# Substitutions in a minibinder against a cupin type-2 domain-containing protein

The target was a cupin type-2 domain-containing protein from *Mycoplasmopsis gallinarum*.

Target sequence: MKNLEVHNLHKIVKKISKNQEINYLVTKKDDFELELIFSNHAKTTWLTDKRYEYVFLIKGKAEIETENKQKIKLKSGDFFLIKPNLKHQVVKTSKKVIWIAIYHN

Starting binder sequence: MSEESRERLKGLIRAVLASGPHQLKPRDFRDPEAYRKQLAYLKKNHPKVGKNFEKIASFLREQFEDPEERSEAVNAALLEVLLED

Co-folded model of the target and the binder:
């Protein structure tokens, strides 16, 4: 049966425990991937991807560092492109952070 | 997968979520290099999480030969867990 299912990002992020980050894959196609990312006082390992990654910070605050030692403070409403193979790390986030990530080749 | 298998997978996901700091990404279960790196990090820094993370991977290998199906199963079960009140 086909139904419209509605979910709320703010309800989901409340369930993320301190020091955790959860990625949920909304959809994946041959040349496109859409993820929701939920973080709570999180720090990631150093990350890289061969694809273009557009990141939107929907809620909360975060700080990222790139391999070139650029440090960037982010707040709700900010968005940016991570070009292919640019190594980066989420150094820290506030609590209850919501990201949308779009990947394409 | 059967309903019983899906409930088992959800239980394993809950165990990961309850055991400490982590990054849970369904991609780690379809990409062997991503899995190896994440497991190594978890075993070194958060061993209880690493043990539970490995149980998910073992279960998925029993249920699916196709890595994409493994990732899809984790992703679907994860959403169900996150929507629980």
């Amino acid at each position: 049966m086909k139904n419209l299912e509605v979910h709320n990002l703010h309800k989901i992020v409340k369930k993320i425990s301190k020091n955790q980050e959860i990625n949920y894959l909304v959809t994946k196609k041959d040349d496109f991937e859409l993820e929701l990312i939920f973080s709570n006082h999180a720090k990631t390992t150093w990350l890289t991807d061969k694809r273009y990654e557009y990141v939107f910070l929907i809620k909360g605050k975060a700080e990222i560092e790139t391999e070139n030692k650029q440090k960037i403070k982010l707040k709700s409403g900010d968005f940016f492109l991570i070009k292919p193979n640019l190594k980066h790390q989420v150094v820290k986030t506030s609590k209850k952070v919501i990201w949308i990530a779009i990947y394409h080749n | 997968m059967s309903e019983e298998s899906r409930e088992r997978l959800k239980g394993l996901i809950r165990a990961v979520l309850a055991s400490g700091p982590h990054q849970l990404k369904p991609r780690d279960f379809r990409d062997p290099e991503a899995y190896r790196k994440q497991l190594a990090y978890l075993k070194k820094n958060h061993p209880k999480v690493g043990k539970n993370f490995e149980k998910i991977a073992s279960f998925l290998r029993e249920q699916f030969e196709d890595p994409e199906e493994r990732s899809e199963a984790v992703n679907a079960a994860l959403l169900e867990v996150l929507l629980e009140d």

Every verdict on binding came from computation, and the structures too were predicted rather than measured.

## 1. Q23I/V81L

Q23, in the binder's strand, lay against target T44, while V81 in its fifth helix grazed target K15. The prediction for Q23I/V81L was that binding went down, so the starting design stayed. I23 touched target E21 and T44, but target I22 lost binder H22 and L24 while gaining L82, and H22 lost a hydrogen bond to target Q20. The β-branched isoleucine may have shifted the strand.

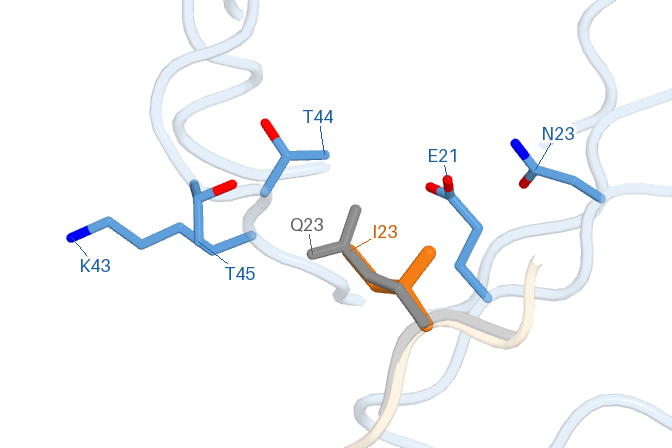
Q23I near target E21, K43 and T44, with the old side chain gray, the new one orange and target residues blue. Throughout, dashed lines are the polar contacts of just the one model drawn; a bond that most other predictions lack is treated as absent in the text.

## 2. H22S/D28Y

Binder strand residue H22 touched target Q20 and I22, hydrogen-bonded to Q20 and paired backbones with E21. Binder D28, in helix 2, had no lasting contact. H22S/D28Y was flagged for a predicted affinity gain, and both substitutions were carried forward. S22 kept the hydrogen bonds and added backbone pairing with target N19, while binder L17 and L82 replaced L24 against target I22. A smaller side chain plausibly let the strands settle together, although Y28, still without contacts, may have contributed.

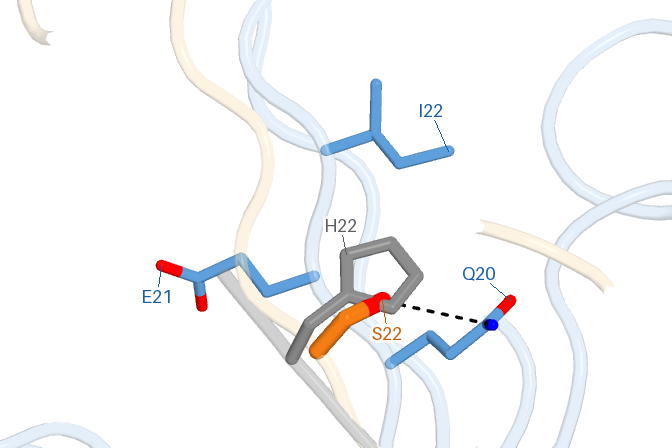
H22S beside target Q20, E21 and I22.

## 3. Q23M/L42D

Binder Q23 now hydrogen-bonded to the backbone of target K43, and L42 in binder helix 3 had no steady partner. Between Q23M/L42D and the best design so far, the predicted binding advantage went to the mutant, and both substitutions were kept. M23 lay across target E21 and T44, and binder K25 also reached E21. Flexible, unbranched methionine may suit the carbon atoms of these polar residues, though its effect was not separated from that of L42D.

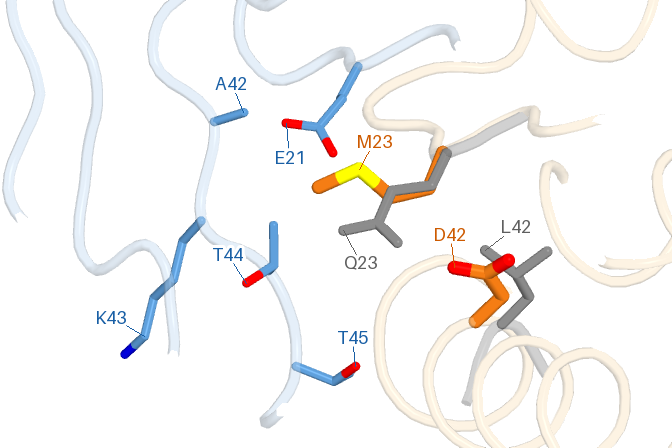
Q23M/L42D, shown with target E21, K43 and T44.

## 4. L17N/F53L/E65P

L17, in binder helix 1, rested on target I22 and made a backbone hydrogen bond to Q20. Binder F53 (helix 4) and E65 (a loop) had no regular target contact. Predicted affinity following L17N/F53L/E65P turned out much lower, and the mutant was dropped. N17 kept the backbone bond but left target I22, and binder G20 lost its bond to target Q20. Lost nonpolar contact, disturbed packing within the binder, or both could have been responsible.

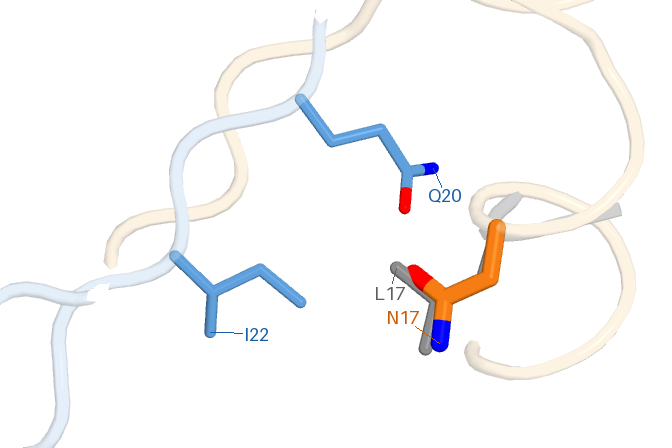
L17N beside target Q20 and I22.

## 5. R36E/F53L

Neither R36, in binder helix 3, nor binder F53 steadily engaged the target. Relative to the best design so far, R36E/F53L made the predicted interaction much weaker and was discarded. The contacts were unchanged and offered no explanation. Two large losses now shared F53L, suggesting that the phenylalanine supported the binder's fold, but it was never tested alone.

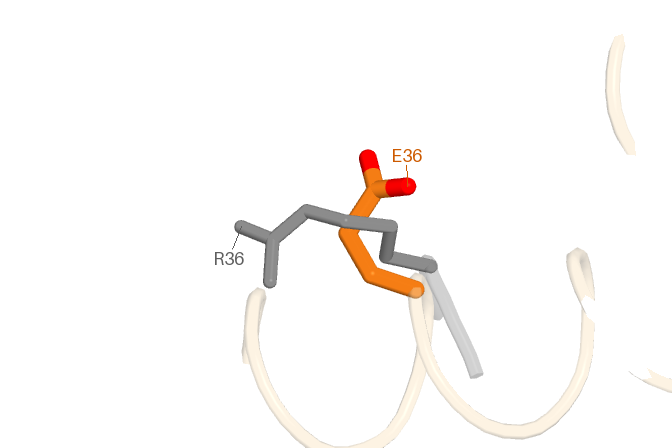
R36E, with no target residue near enough to draw.

## 6. L17N/K55R/E65P

Binder L17 touched target Q20 and I22, whereas binder K55 (helix 4) and E65 had no stable partners there. The call for L17N/K55R/E65P was that predicted binding went down, and nothing was kept. N17 again left target I22, while binder M23 and K25 stopped packing against target T44 and E21, respectively. The loss was milder than with mutant 4, consistent with an added cost from F53L there.

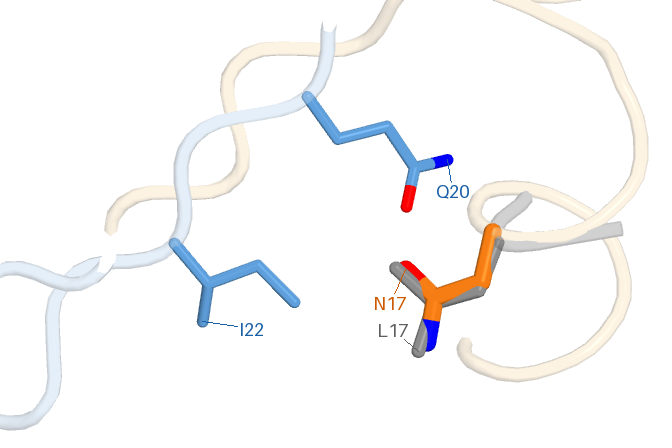
L17N with target Q20 and I22.

## 7. S2D/L17N

This mutant changed S2, a binder loop residue without steady contacts, and L17, the neighbour of target I22. S2D/L17N was flagged for a predicted affinity loss and set aside. N17 retained only its backbone bond to target Q20, and binder M23 and K25 lost the same packing as before. In these surroundings, asparagine apparently gave up a nonpolar contact without supplying a replacement.

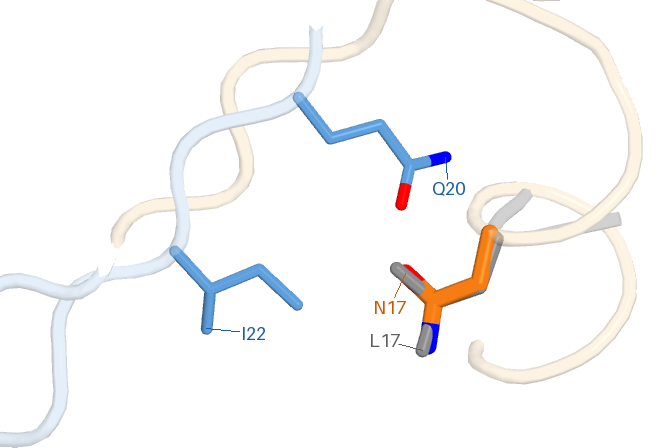
L17N near target Q20 and I22.

## 8. M23R/P26F

Binder M23 covered target E21 and T44, and P26, at the start of binder helix 2, sat against target N23. Set against M23R/P26F, the best design so far held a large advantage in predicted binding and stayed. R23 only brushed target K43, and F26 met I22 instead of N23. Binder R27 switched its salt bridge from target D49 to E35, and binder S22 lost its bond to target Q20, suggesting that the whole segment had been displaced.

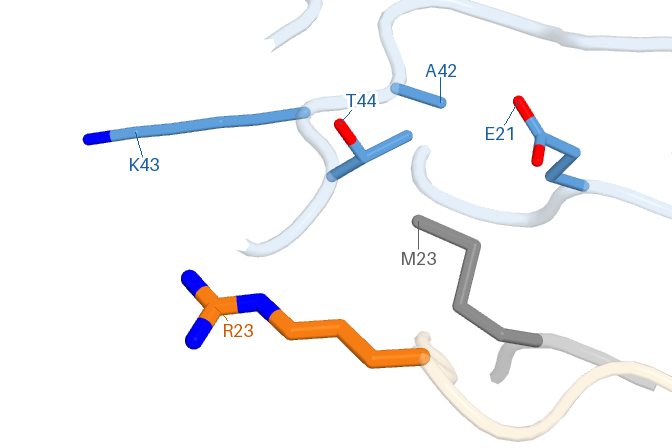
M23R among target E21, A42, K43 and T44.

## 9. L24I/K25R

Binder strand residue L24 paired backbones with target E21 and N23. The following loop residue, K25, touched both and formed a salt bridge with E21. Computed affinity after L24I/K25R turned out far lower, so neither was retained. The pairing and salt bridge survived, and R25 reached target L47, so the contacts did little to explain the loss. Branching at position 24 or the bulkier arginine may have fitted poorly.

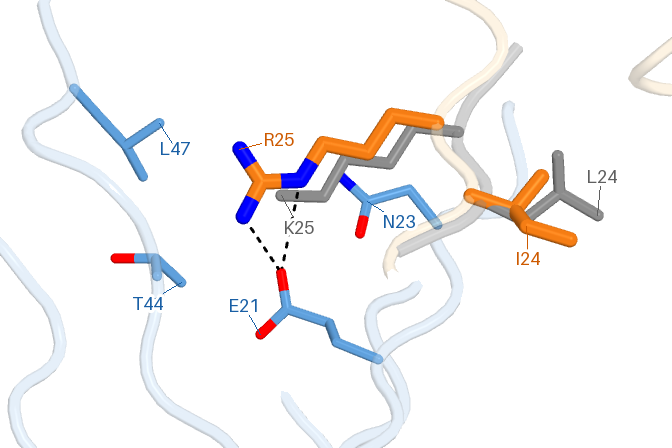
L24I/K25R with target E21, N23, T44 and L47.

## 10. S22Q/R27E

Binder S22 hydrogen-bonded to target Q20 and E21. R27, in binder helix 2, formed a salt bridge with target D49, close to R51. Relative to the best design so far, S22Q/R27E made the modelled interaction much weaker and was rejected. Q22 preserved the hydrogen bonds and leaned on target Q20, but E27 found no partner, and binder K25 lost its salt bridge to target E21. Reversing the charge opposite target D49 was a likely contributor.

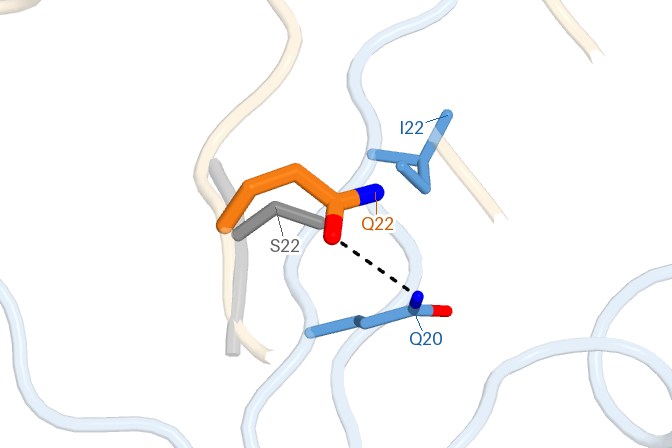
S22Q beside target Q20 and I22.

## 11. L24Y/N75D

Binder L24 paired with target E21 and N23. N75, in binder helix 5, lay against target Y24 and L25 and hydrogen-bonded to the L25 backbone. The prediction for L24Y/N75D was that binding fell sharply, and the pair was dropped. The new tyrosine kept the pairing and reached target I22, but D75 lost the hydrogen bond and its contact with target Y24. Aspartate lacks asparagine's amide donor, which may have mattered here.

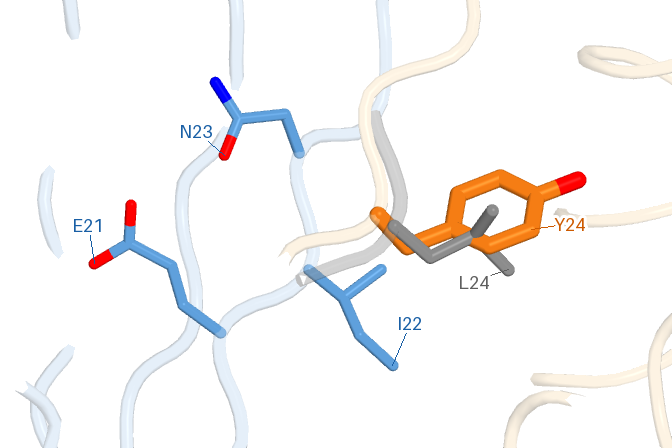
L24Y alongside target E21, I22 and N23.

## 12. M23Y/K25R/R27Y

Binder M23 rested on target E21 and T44, while binder K25 and R27 formed salt bridges with target E21 and D49. M23Y/K25R/R27Y was flagged for a large predicted affinity loss and went no further. Y23 left target T44 for A42 and K43, bonding to the latter's backbone, and R25 kept its salt bridge. Y27 merely skimmed target N23 and E35. The new contacts may not have repaid the lost bridge to D49.

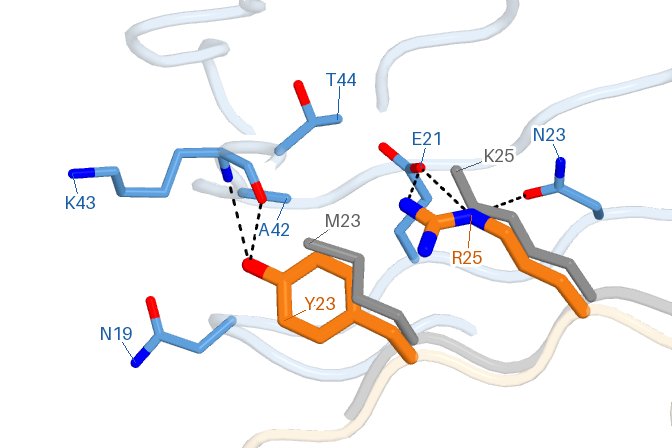
M23Y/K25R with target E21, N23, A42 and K43.

## 13. L17M/S22Y/E68A

Binder L17 touched target I22, binder S22 bonded to target Q20, and E68 in binder helix 5 formed a salt bridge with target K28. Between L17M/S22Y/E68A and the best design so far, predicted binding strongly favored the latter, which stayed. M17 reproduced leucine's contacts, Y22 traded its bond to target Q20 for packing against Q20 and I22, and A68 lost the salt bridge. The missing polar interactions offered the likeliest explanation.

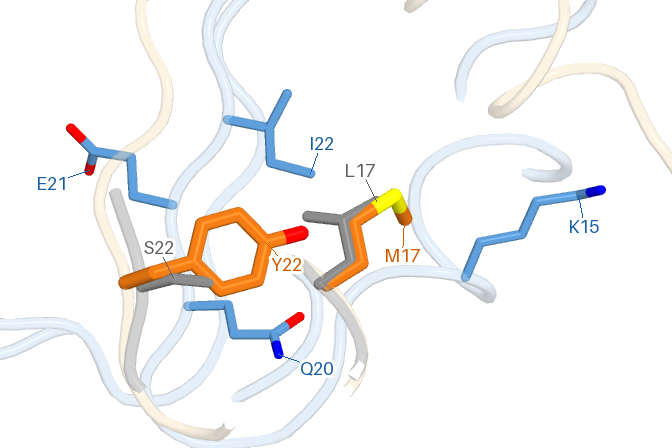
L17M/S22Y near target Q20, E21 and I22.

## 14. L24N/P26N

Binder L24 held the backbone of target E21 and N23, and binder P26 pressed against N23. Predicted affinity following L24N/P26N turned out much lower, and both were discarded. The asparagines made only glancing contact, and the pairing at binder position 24 disappeared. Binder S22 and E68 also lost their bonds to target Q20 and K28. Leucine's preference for strands and proline's rigidity had probably helped to position this segment.

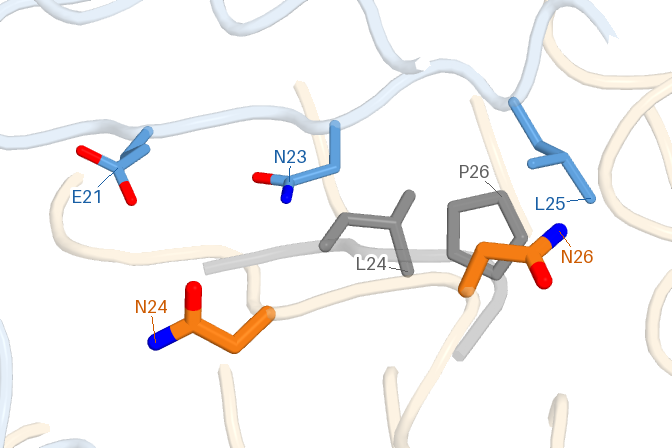
L24N/P26N opposite target E21, N23 and L25.

## 15. P21S/E68Q

Binder loop residue P21 sat against target N19, and binder E68 paired its charge with target K28. Compared with the best design so far, P21S/E68Q made the predicted interaction far weaker and was not adopted. S21 gained a backbone bond to target K18, but Q68 had no steady partner, and binder L82 left target I22. A looser loop or the missing salt bridge could account for the decline.

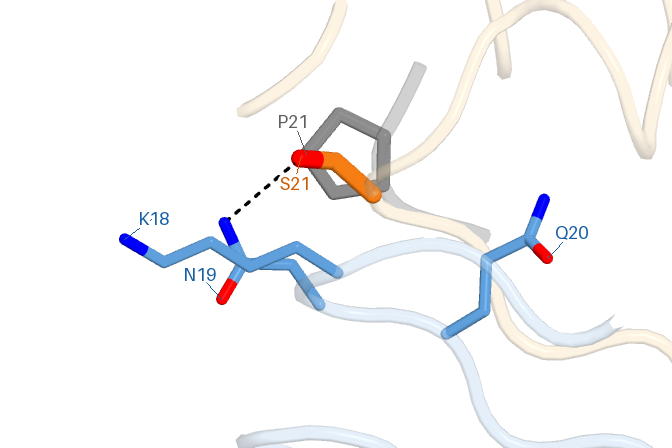
P21S beside target K18, N19 and Q20.

## 16. S22T/M23F/N75Q

Binder S22 bonded to target Q20 and E21, binder M23 touched target E21 and T44, and binder N75 engaged target Y24 and L25. The call for S22T/M23F/N75Q was that predicted binding dropped steeply, so none was kept. T22 touched target Q20 without hydrogen-bonding to it, F23 added target A42, and Q75 preserved asparagine's contacts. The lost bond or crowding by three larger side chains may have been responsible.

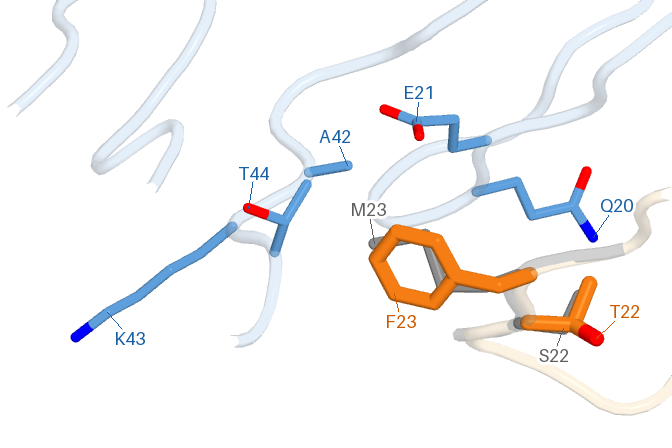
S22T/M23F with target Q20, E21, A42 and T44.

## 17. N75P/E84F

Binder N75 bonded to the backbone of target L25, and E84, in the binder's tail, made a backbone hydrogen bond to target K15. N75P/E84F was flagged for a large predicted affinity loss and discarded. Both bonds vanished, and binder L82 came away from target I12 and I22. P75 still touched target Y24 and L25, but a proline within helix 5 probably distorted it.

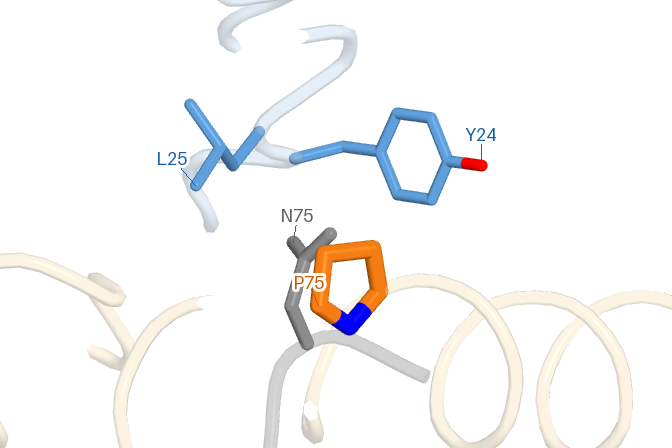
N75P against target Y24 and L25.

## 18. V16F/L17N/V74F

Binder V16 (helix 1) and V74 (helix 5) had no lasting target contacts, while L17 touched target I22 and bonded through backbone to Q20. Between V16F/L17N/V74F and the best design so far, the predicted binding advantage went to the mutant, and all three were kept. N17 now lay against target Q20, hydrogen-bonded to it and made a backbone bond to target S17. F16 only grazed Q20, and F74 had no steady contact, but binder P26 and L78 gained target L25 and Y24, respectively. The phenylalanines may have repacked the binder so that asparagine found the partners it had lacked earlier.

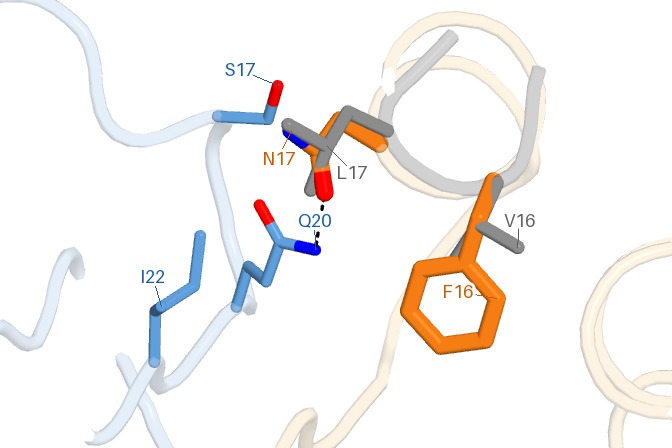
V16F/L17N near target S17, Q20 and I22.

## What the predictions favored

Mutant 18 was the best design overall, with far better predicted binding than the start and a confidently modelled interface. It carried V16F/L17N/H22S/Q23M/D28Y/L42D/V74F.

Final binder sequence: MSEESRERLKGLIRAFNASGPSMLKPRYFRDPEAYRKQLAYDKKNHPKVGKNFEKIASFLREQFEDPEERSEAFNAALLEVLLED

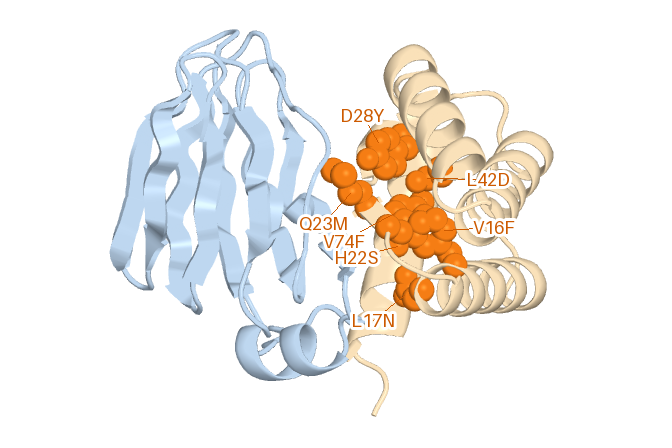
The final complex, with the target pale blue, the binder pale orange and side chains that differ from the start as orange spheres.

Every mutant combined substitutions, so preferences at single positions remained inferences. The predictions favored a short binder strand paired with the backbone of target N19, E21 and N23. It did best with small, hydrogen-bonding S22, flexible M23 and leucine at 24, flanked by P21, K25 and P26. Mutants fared worse with larger residues at 22, with β-branched, aromatic or charged residues at 23, or with any replacement of L24, K25 or either proline.

Around the strand, the models favored complementary charges, with binder R27 facing target D49 and binder R30, never varied, facing target E33. Both mutants that removed the charge of binder E68 did badly, although its bridge to target K28 was absent from the final model. Helix 5 did best with asparagine at 75, bonded to the target L25 backbone, while its unvaried L78, L79, L82 and L83 covered target I12, I22 and Y24. Binder position 17 favored leucine against target I22, or asparagine against target Q20 when F16 and F74 accompanied it.

The predictions argued against breaking the strand pairing, trading hydrogen bonds or salt bridges for bulk, placing proline within helix 5 and, more tentatively, shrinking binder F53.